Changing a minibinder against a bacterial RES domain-containing protein

Target, a bacterial RES domain-containing protein: MILWRISNHADLSGTGGLLHRGRWHSRGRPVVYLAQSAAGALLEVLVHIEASHPSELPREYQLMEVEVPDDASAHEATLPPSSAWQNDIALTRRIGDQWLASAASLLLRVPSAVVGRTFNALLNPAHPEARACRIVSVARYPFDDRLIG

Starting binder: SEEEERRRQREALLRLIYEAARQLLEAAGVDSDELDELDRAASEDEDGLERAFQYAIDLLEGILKRAREAGDAEDDEDIQLVEQFLRLARRN

Predicted starting complex, target first:
Amino acid sequence: MILWRISNHADLSGTGGLLHRGRWHSRGRPVVYLAQSAAGALLEVLVHIEASHPSELPREYQLMEVEVPDDASAHEATLPPSSAWQNDIALTRRIGDQWLASAASLLLRVPSAVVGRTFNALLNPAHPEARACRIVSVARYPFDDRLIG
Amino acid sequence: SEEEERRRQREALLRLIYEAARQLLEAAGVDSDELDELDRAASEDEDGLERAFQYAIDLLEGILKRAREAGDAEDDEDIQLVEQFLRLARRN
Repeated sequence: MILWRISNHADLSGTGGLLHRGRWHSRGRPVVYLAQSAAGALLEVLVHIEASHPSELPREYQLMEVEVPDDASAHEATLPPSSAWQNDIALTRRIGDQWLASAASLLLRVPSAVVGRTFNALLNPAHPEARACRIVSVARYPFDDRLIG
Repeated sequence: SEEEERRRQREALLRLIYEAARQLLEAAGVDSDELDELDRAASEDEDGLERAFQYAIDLLEGILKRAREAGDAEDDEDIQLVEQFLRLARRN
């Protein structure tokens, strides 16, 4: 299957997770956030920039297609019914941290807080199956207006 | 040639931004029949893609305007995402 990521680093090491926390993980573990589509990956980046530094869209970004084996181990995040999980970062981080620590599967499927009715996947670089994943394409897009007009 | 490569890159970026606009419109509750019509136009050729993109942008601007007139909070995360997306789209 093909999953998508936008990053300035064209690798699946997930080392940003060692230094920065996210919605689904605490600082200190490698993790890769993947989207169902290229457009989904773009929208997730826009949310991240808005939360950190709204005016600092990078001049260039790398859109990566990530091939994951169709038989890769995957769990689904279990969320309480009718929970306001989008606003409960402690809950979502606890779920992701437990999954990372257990190395129970290569992937954790999580709902998108950004685009309703869609899913994202976390990839655990420490999982043995991670070596079967590869970046199959990298496209560089300038955020400079000269290509659009 | 360099001009052909620049044109291909522009089209690929426009398709990416169009698809992001489409996802935002779907999340805002735009009817699937209308979204399918935009997708058909976007599939025709580069002119069709540009028309579909501009129409999607106009729809998003209208949704944002109506949400503001209804008194929706300025710090609403969905509204902020649409605003940030429109800044990206207008820059490009």

All structures and binding effects described here are computed predictions, and none comes from a measurement.

Is it true that A20G+L24N+L88H would leave binding to the target unaffected? Prediction: no, binding would drop sharply from the start. The binder's Ala20 and Leu24, in helix 1, rest on the target's Leu43, while Leu88, in helix 4, meets its Leu42, Leu46 and Phe143. The variant has no reliable bound structure. Smaller or more polar residues probably cover this oily surface poorly, though no single change can be blamed.

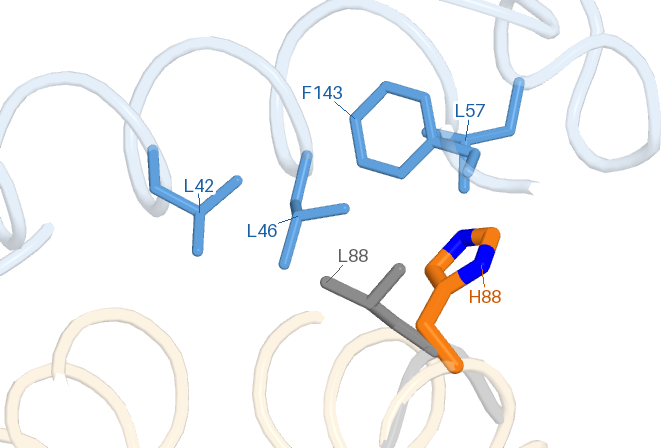
L88H overlaid on the earlier pose, with the old side chain gray, the new one orange, and target Leu42, Leu46 and Phe143 blue. Dashes in these pictures mark polar contacts in a single prediction; only those that persist from model to model count as bonds in the text.

Is L13H+E77A likely to make the starting binder stickier toward the target? Prediction: yes, likely stickier. In helix 1, Leu13 leans on the target's Tyr141. His13 keeps that contact, reaches Pro142 and Leu147, and hydrogen-bonds to Tyr61 and the Pro142 backbone. Binder position 77 makes no lasting contact either way, so histidine is the likelier contributor. Both changes carry forward into the best design so far.

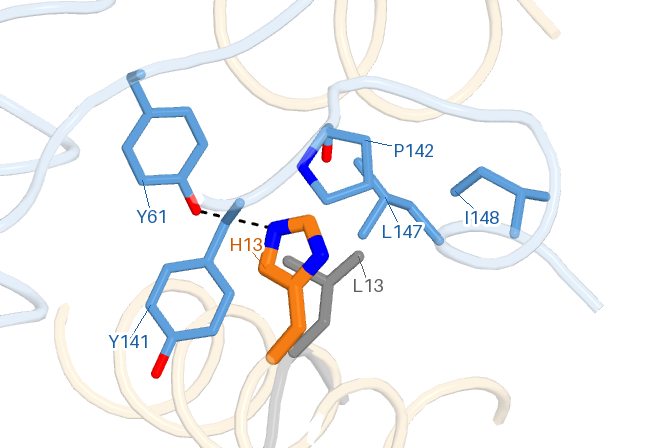
L13H beside target Tyr61, Tyr141, Pro142 and Leu147.

In what direction, if any, would H13I move binding? Prediction: neither, it stays about level. Isoleucine gives up histidine's hydrogen bonds but nestles against the target's Tyr141, Phe143 and Leu147, and the binder's Ile17 also reaches Phe143. Nonpolar contact may offset the lost bonds. His13 stays.

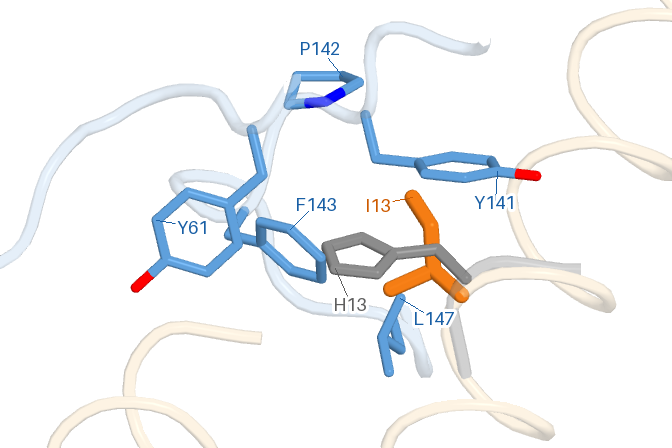
H13I among target Tyr61, Tyr141, Phe143 and Leu147.

Would E19S+L24F leave binding unaffected? Prediction: no, it would fall steeply. The binder's Glu19 only grazes the target's Ala39, whereas Leu24 sits on its Leu43. No convincing complex emerges. Phenylalanine may be too bulky for leucine's place, but this step cannot separate that from the loss of glutamate, and the pair is dropped.

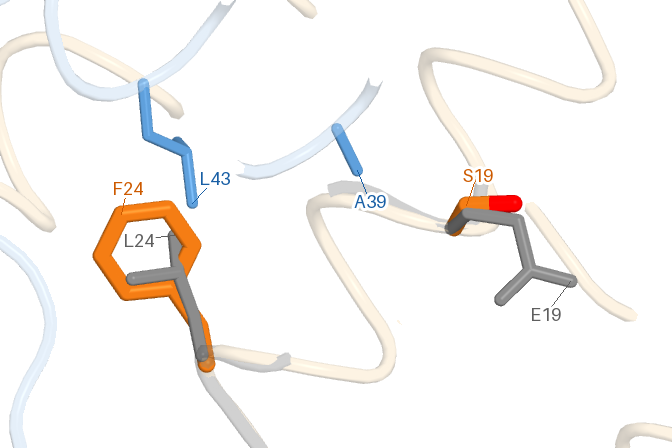
E19S+L24F overlaid on the earlier pose, near target Ala39 and Leu43.

Is E19Y+R91L likely to make the binder stickier? Prediction: no, likely far less sticky. Glu19 lies at the edge of the target's Ala39, and Arg91, in the binder's tail, lies against the target's Leu57. The variant finds no dependable placement, which these modest contacts do not explain. Neither change is kept.

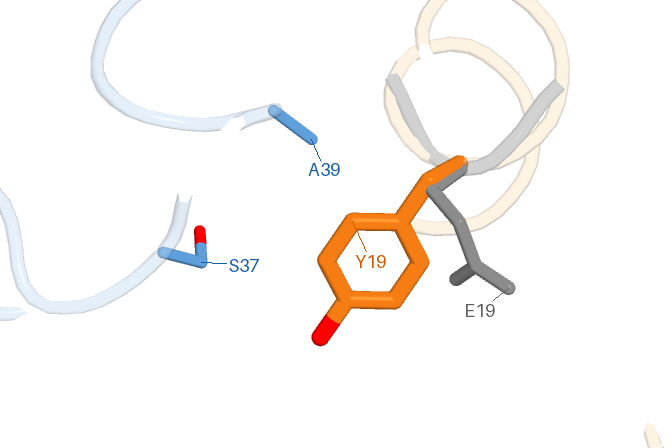
E19Y overlaid on the earlier pose, near target Ser37 and Ala39.

Which way, if any, would Q23F move binding? Prediction: it stays roughly put. The binder's Gln23, in helix 1, hydrogen-bonds to the target's Ser37. Phenylalanine instead lies across Ala39, Leu43 and Val115. This looks like an even trade of polar for nonpolar contact, and Gln23 remains.

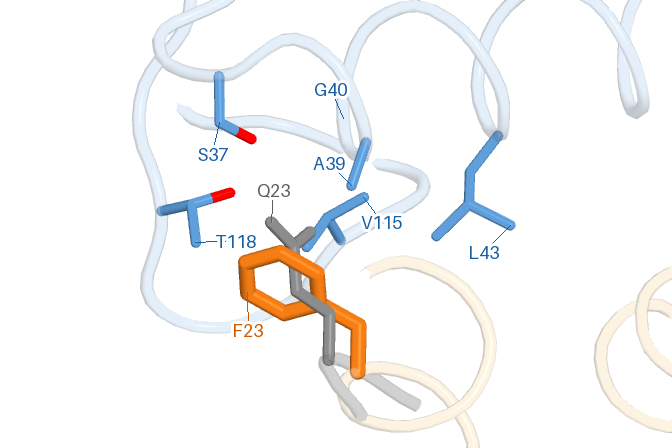
Q23F beside target Ser37, Ala39, Leu43 and Val115.

Is it true that L16K+E26Q+L81F would leave binding unaffected? Prediction: no, it would drop greatly. The binder's Leu16 fits among the target's Ala38, Ala39, Leu42, Tyr61 and Tyr141. Glu26 has no regular partner, and Leu81, in helix 4, meets the target's Val114. The variant yields no trustworthy complex and is discarded. Burying a charged lysine in a largely nonpolar pocket is a plausible cause, though Phe81 may contribute.

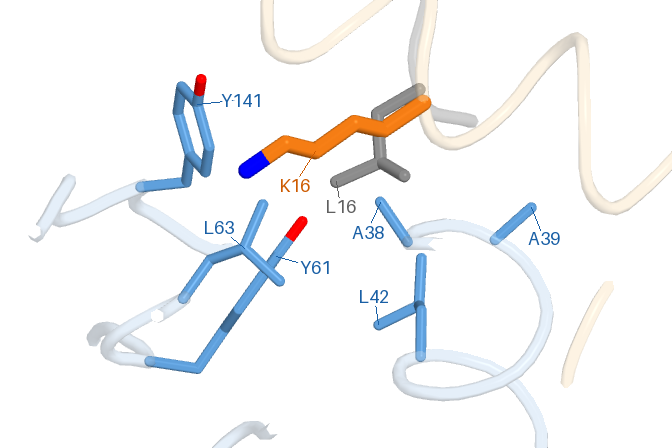
L16K overlaid on the earlier pose, among target Ala38, Ala39, Leu42, Tyr61 and Tyr141.

Is R10Y likely to make the binder stickier? Prediction: no, likely unchanged. Arg10, early in the binder's helix 1, merely brushes the target's Arg146, and tyrosine finds no lasting partner. Little seems to be at stake here, and Arg10 stays.

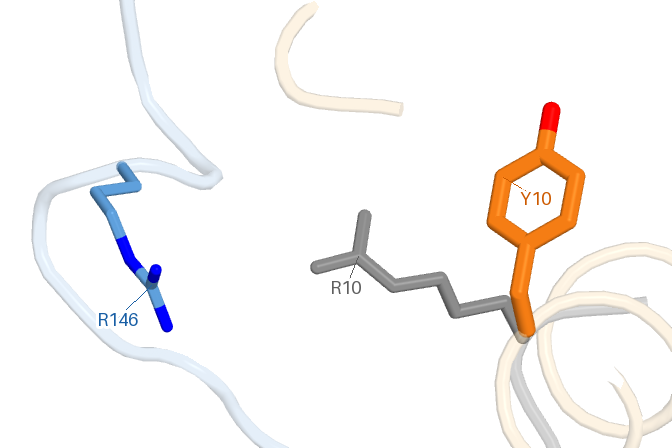
R10Y near target Arg146.

In what direction, if any, would I17R+L81F move binding? Prediction: far downward. The binder's Ile17 skims the target's Leu42, Tyr61 and Leu147, while Arg17 forms a salt bridge with its Asp145. Phe81 adds the target's Leu43, Leu46 and Val47 to leucine's contact with Val114. These apparent gains do not explain the result. Arginine may suit its oily surroundings poorly, or the ring may crowd the interface. Both are dropped.

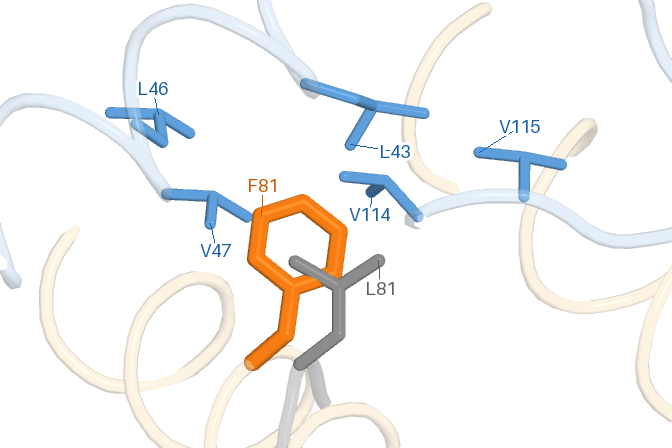
L81F against target Leu43, Leu46, Val47 and Val114.

Would L88F leave binding unaffected? Prediction: no, it would rise substantially. In the best design so far, Leu88 rests on the target's Leu46. Phenylalanine also reaches Leu42, Tyr61 and Phe143, suggesting that its broad, nonpolar ring fills space leucine leaves open. The binder's Asn92 gains a hydrogen bond to the target's Asp145 backbone, while His13 loses its bond to Pro142. L88F carries forward.

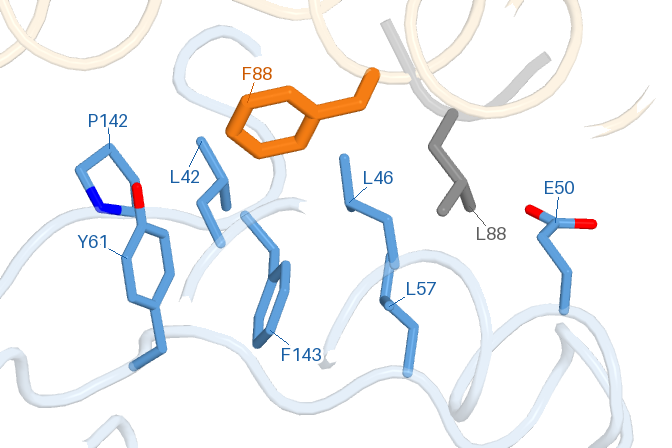
L88F among target Leu42, Leu46, Tyr61 and Phe143.

Is H13M likely to make the binder stickier? Prediction: no, likely much less sticky. Methionine keeps the target's Tyr141 but loses Pro142 and the hydrogen bond to Tyr61. The binder's Leu16 and Phe88 also part from Tyr61. Since isoleucine was tolerated earlier without that bond, methionine may simply lack compensating contacts. His13 is retained.

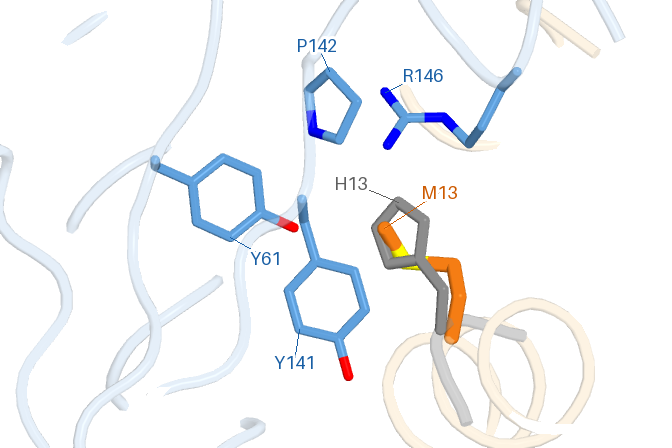
H13M beside target Tyr61, Tyr141 and Pro142.

Which way, if any, would L16Y+F88W+N92Y move binding? Prediction: steeply downward. The binder's Tyr16 reaches the target's Trp4 and Leu63 but loses Ala39, Leu42 and Tyr61. Trp88 keeps phenylalanine's partners except Tyr61. At the binder's tip, Tyr92 adds contact with the target's Leu147 and Ile148 and shifts a backbone hydrogen bond from Asp145 to Pro142. Together the larger rings may spoil the fit, and none is kept.

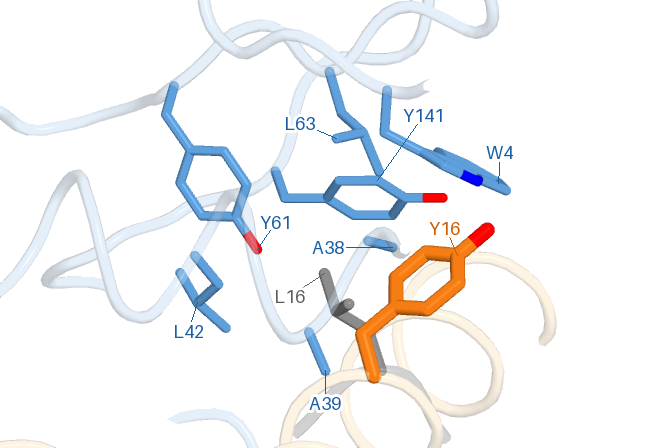
L16Y among target Trp4, Ala38, Leu42, Tyr61, Leu63 and Tyr141.

Is it true that L14I+I17W+Q84I would leave binding unaffected? Prediction: no, binding would rise. Binder positions 14 and 17 previously had no stable partners. Ile14 now grazes the target's Leu147, while Trp17 covers Leu42 and Leu46 and hydrogen-bonds to Tyr61. In helix 4, Ile84 adds the target's Leu46 and Val47 to glutamine's contact with Glu50. Fuller coverage of the nonpolar face probably helps, though the credit cannot be divided. All three carry forward.

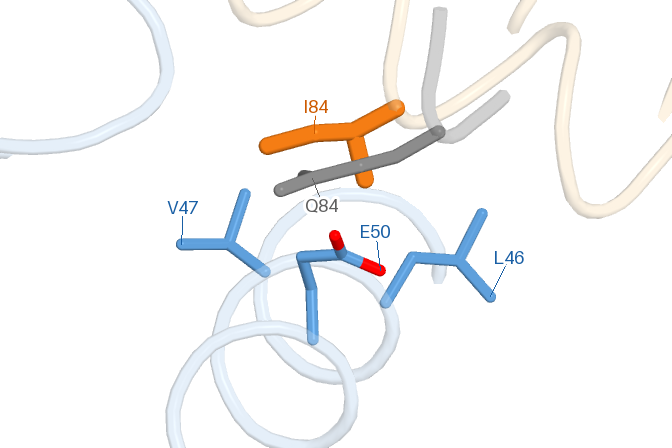
Q84I against target Leu46, Val47 and Glu50.

Is H13Q+A89V+R91S likely to make the binder stickier? Prediction: no, likely less sticky. Gln13 keeps the target's Tyr141 and bonds to its Phe143 backbone, but loses Tyr61 and Pro142. Binder position 89 remains out of contact, and Ser91 gives up arginine's faint touch on the target's Asp145. Position 13 is the likeliest cause, though not isolated, and the set is dropped.

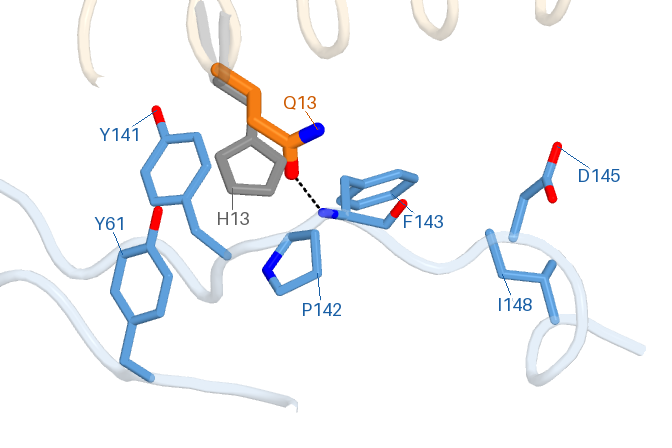
H13Q near target Tyr61, Tyr141, Pro142 and Phe143.

In what direction, if any, would E46I+F53V+I63L move binding? Prediction: neither, it holds about steady. Binder positions 46, in a loop, and 63, in helix 3, do not engage the target before or after. Val53, also in helix 3, meets the target's Ile148 as phenylalanine does, so a smaller nonpolar group seems sufficient. The best design so far stands.

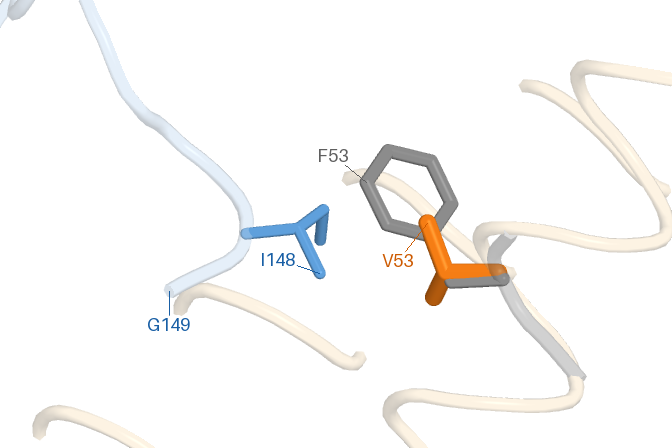
F53V beside target Ile148 and Gly149.

Would H13L+W17E leave binding unaffected? Prediction: no, it would drop sharply. The binder shifts on the target, and both of these positions lose their hydrogen bonds to its Tyr61. Leu13 leaves the target's Tyr141 and Pro142 for Ile49, while Glu17 keeps only Leu46. A carboxylate probably makes a poor substitute for tryptophan on this oily patch, though either change could contribute. Neither is kept.

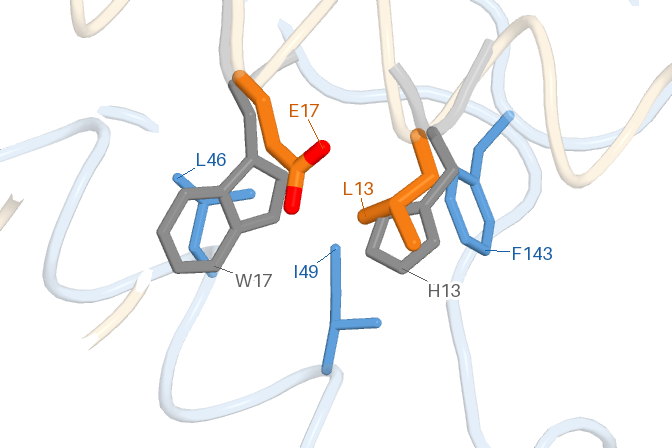
H13L+W17E near target Leu46, Ile49 and Phe143, with the old binder overlaid on the new pose.

Is A20K+F85Q+R91A likely to make the binder stickier? Prediction: no, likely far less sticky. The binder's Ala20 tucks against the target's Ala39 and Leu43, Phe85 in helix 4 also covers Leu43, and Arg91 just reaches Asp145. No credible bound arrangement is found. A long, charged lysine and a polar glutamine probably both suit Leu43 poorly, and the changes are discarded.

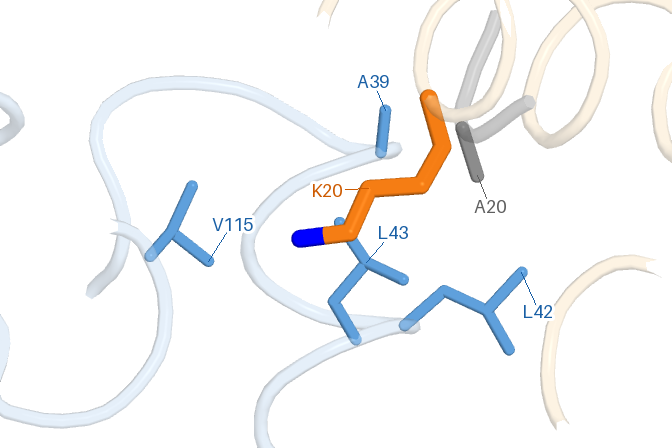
A20K overlaid on the earlier pose, near target Ala39, Leu42 and Leu43.

The best design overall carries L13H+L14I+I17W+E77A+Q84I+L88F. It has a confidently modelled interface and is predicted to bind far better than the start.

Final binder: SEEEERRRQREAHIRLWYEAARQLLEAAGVDSDELDELDRAASEDEDGLERAFQYAIDLLEGILKRAREAGDAEDDADIQLVEIFLRFARRN

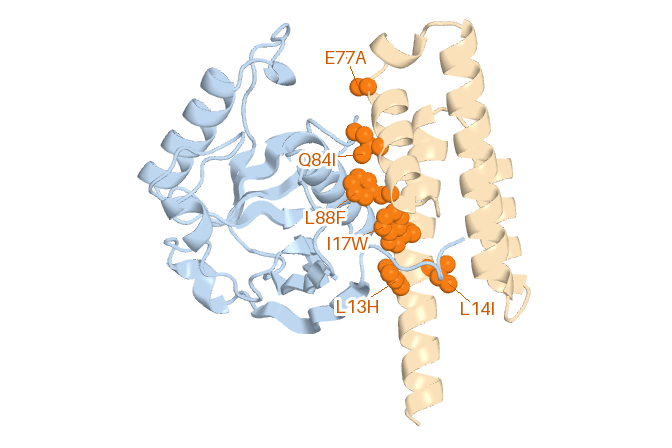
The final complex, with the target pale blue, the binder pale orange, and side chains that differ from the start as orange spheres.

The predictions favor a binder whose helices 1 and 4 cover the target's nonpolar face around Leu42, Leu43, Leu46 and Val47. Phenylalanine at binder position 88 is the clearest single gain, and in the final model it meets the target's Leu46, Ile49 and Leu57. The favored design pairs it with Trp17 and Ile84, keeps a small alanine at 20, and retains leucines at 16, 24 and 81 and phenylalanine at 85. Most of these choices were tested only in combination.

Polar contacts accompany this core: the binder's His13 and Trp17 hydrogen-bond to the target's Tyr61, and its Arg87 forms a salt bridge with Glu50. At position 13 the predictions favor histidine, tolerate isoleucine in an earlier design, and disfavor methionine. Positions 10, 23 and 53 appear more forgiving. The predictions argue against combinations that put charge at 16, 17 or 20, make 24, 85 or 88 polar, or enlarge 16, 24 or 81. Extra contacts alone are no guarantee of better predicted binding.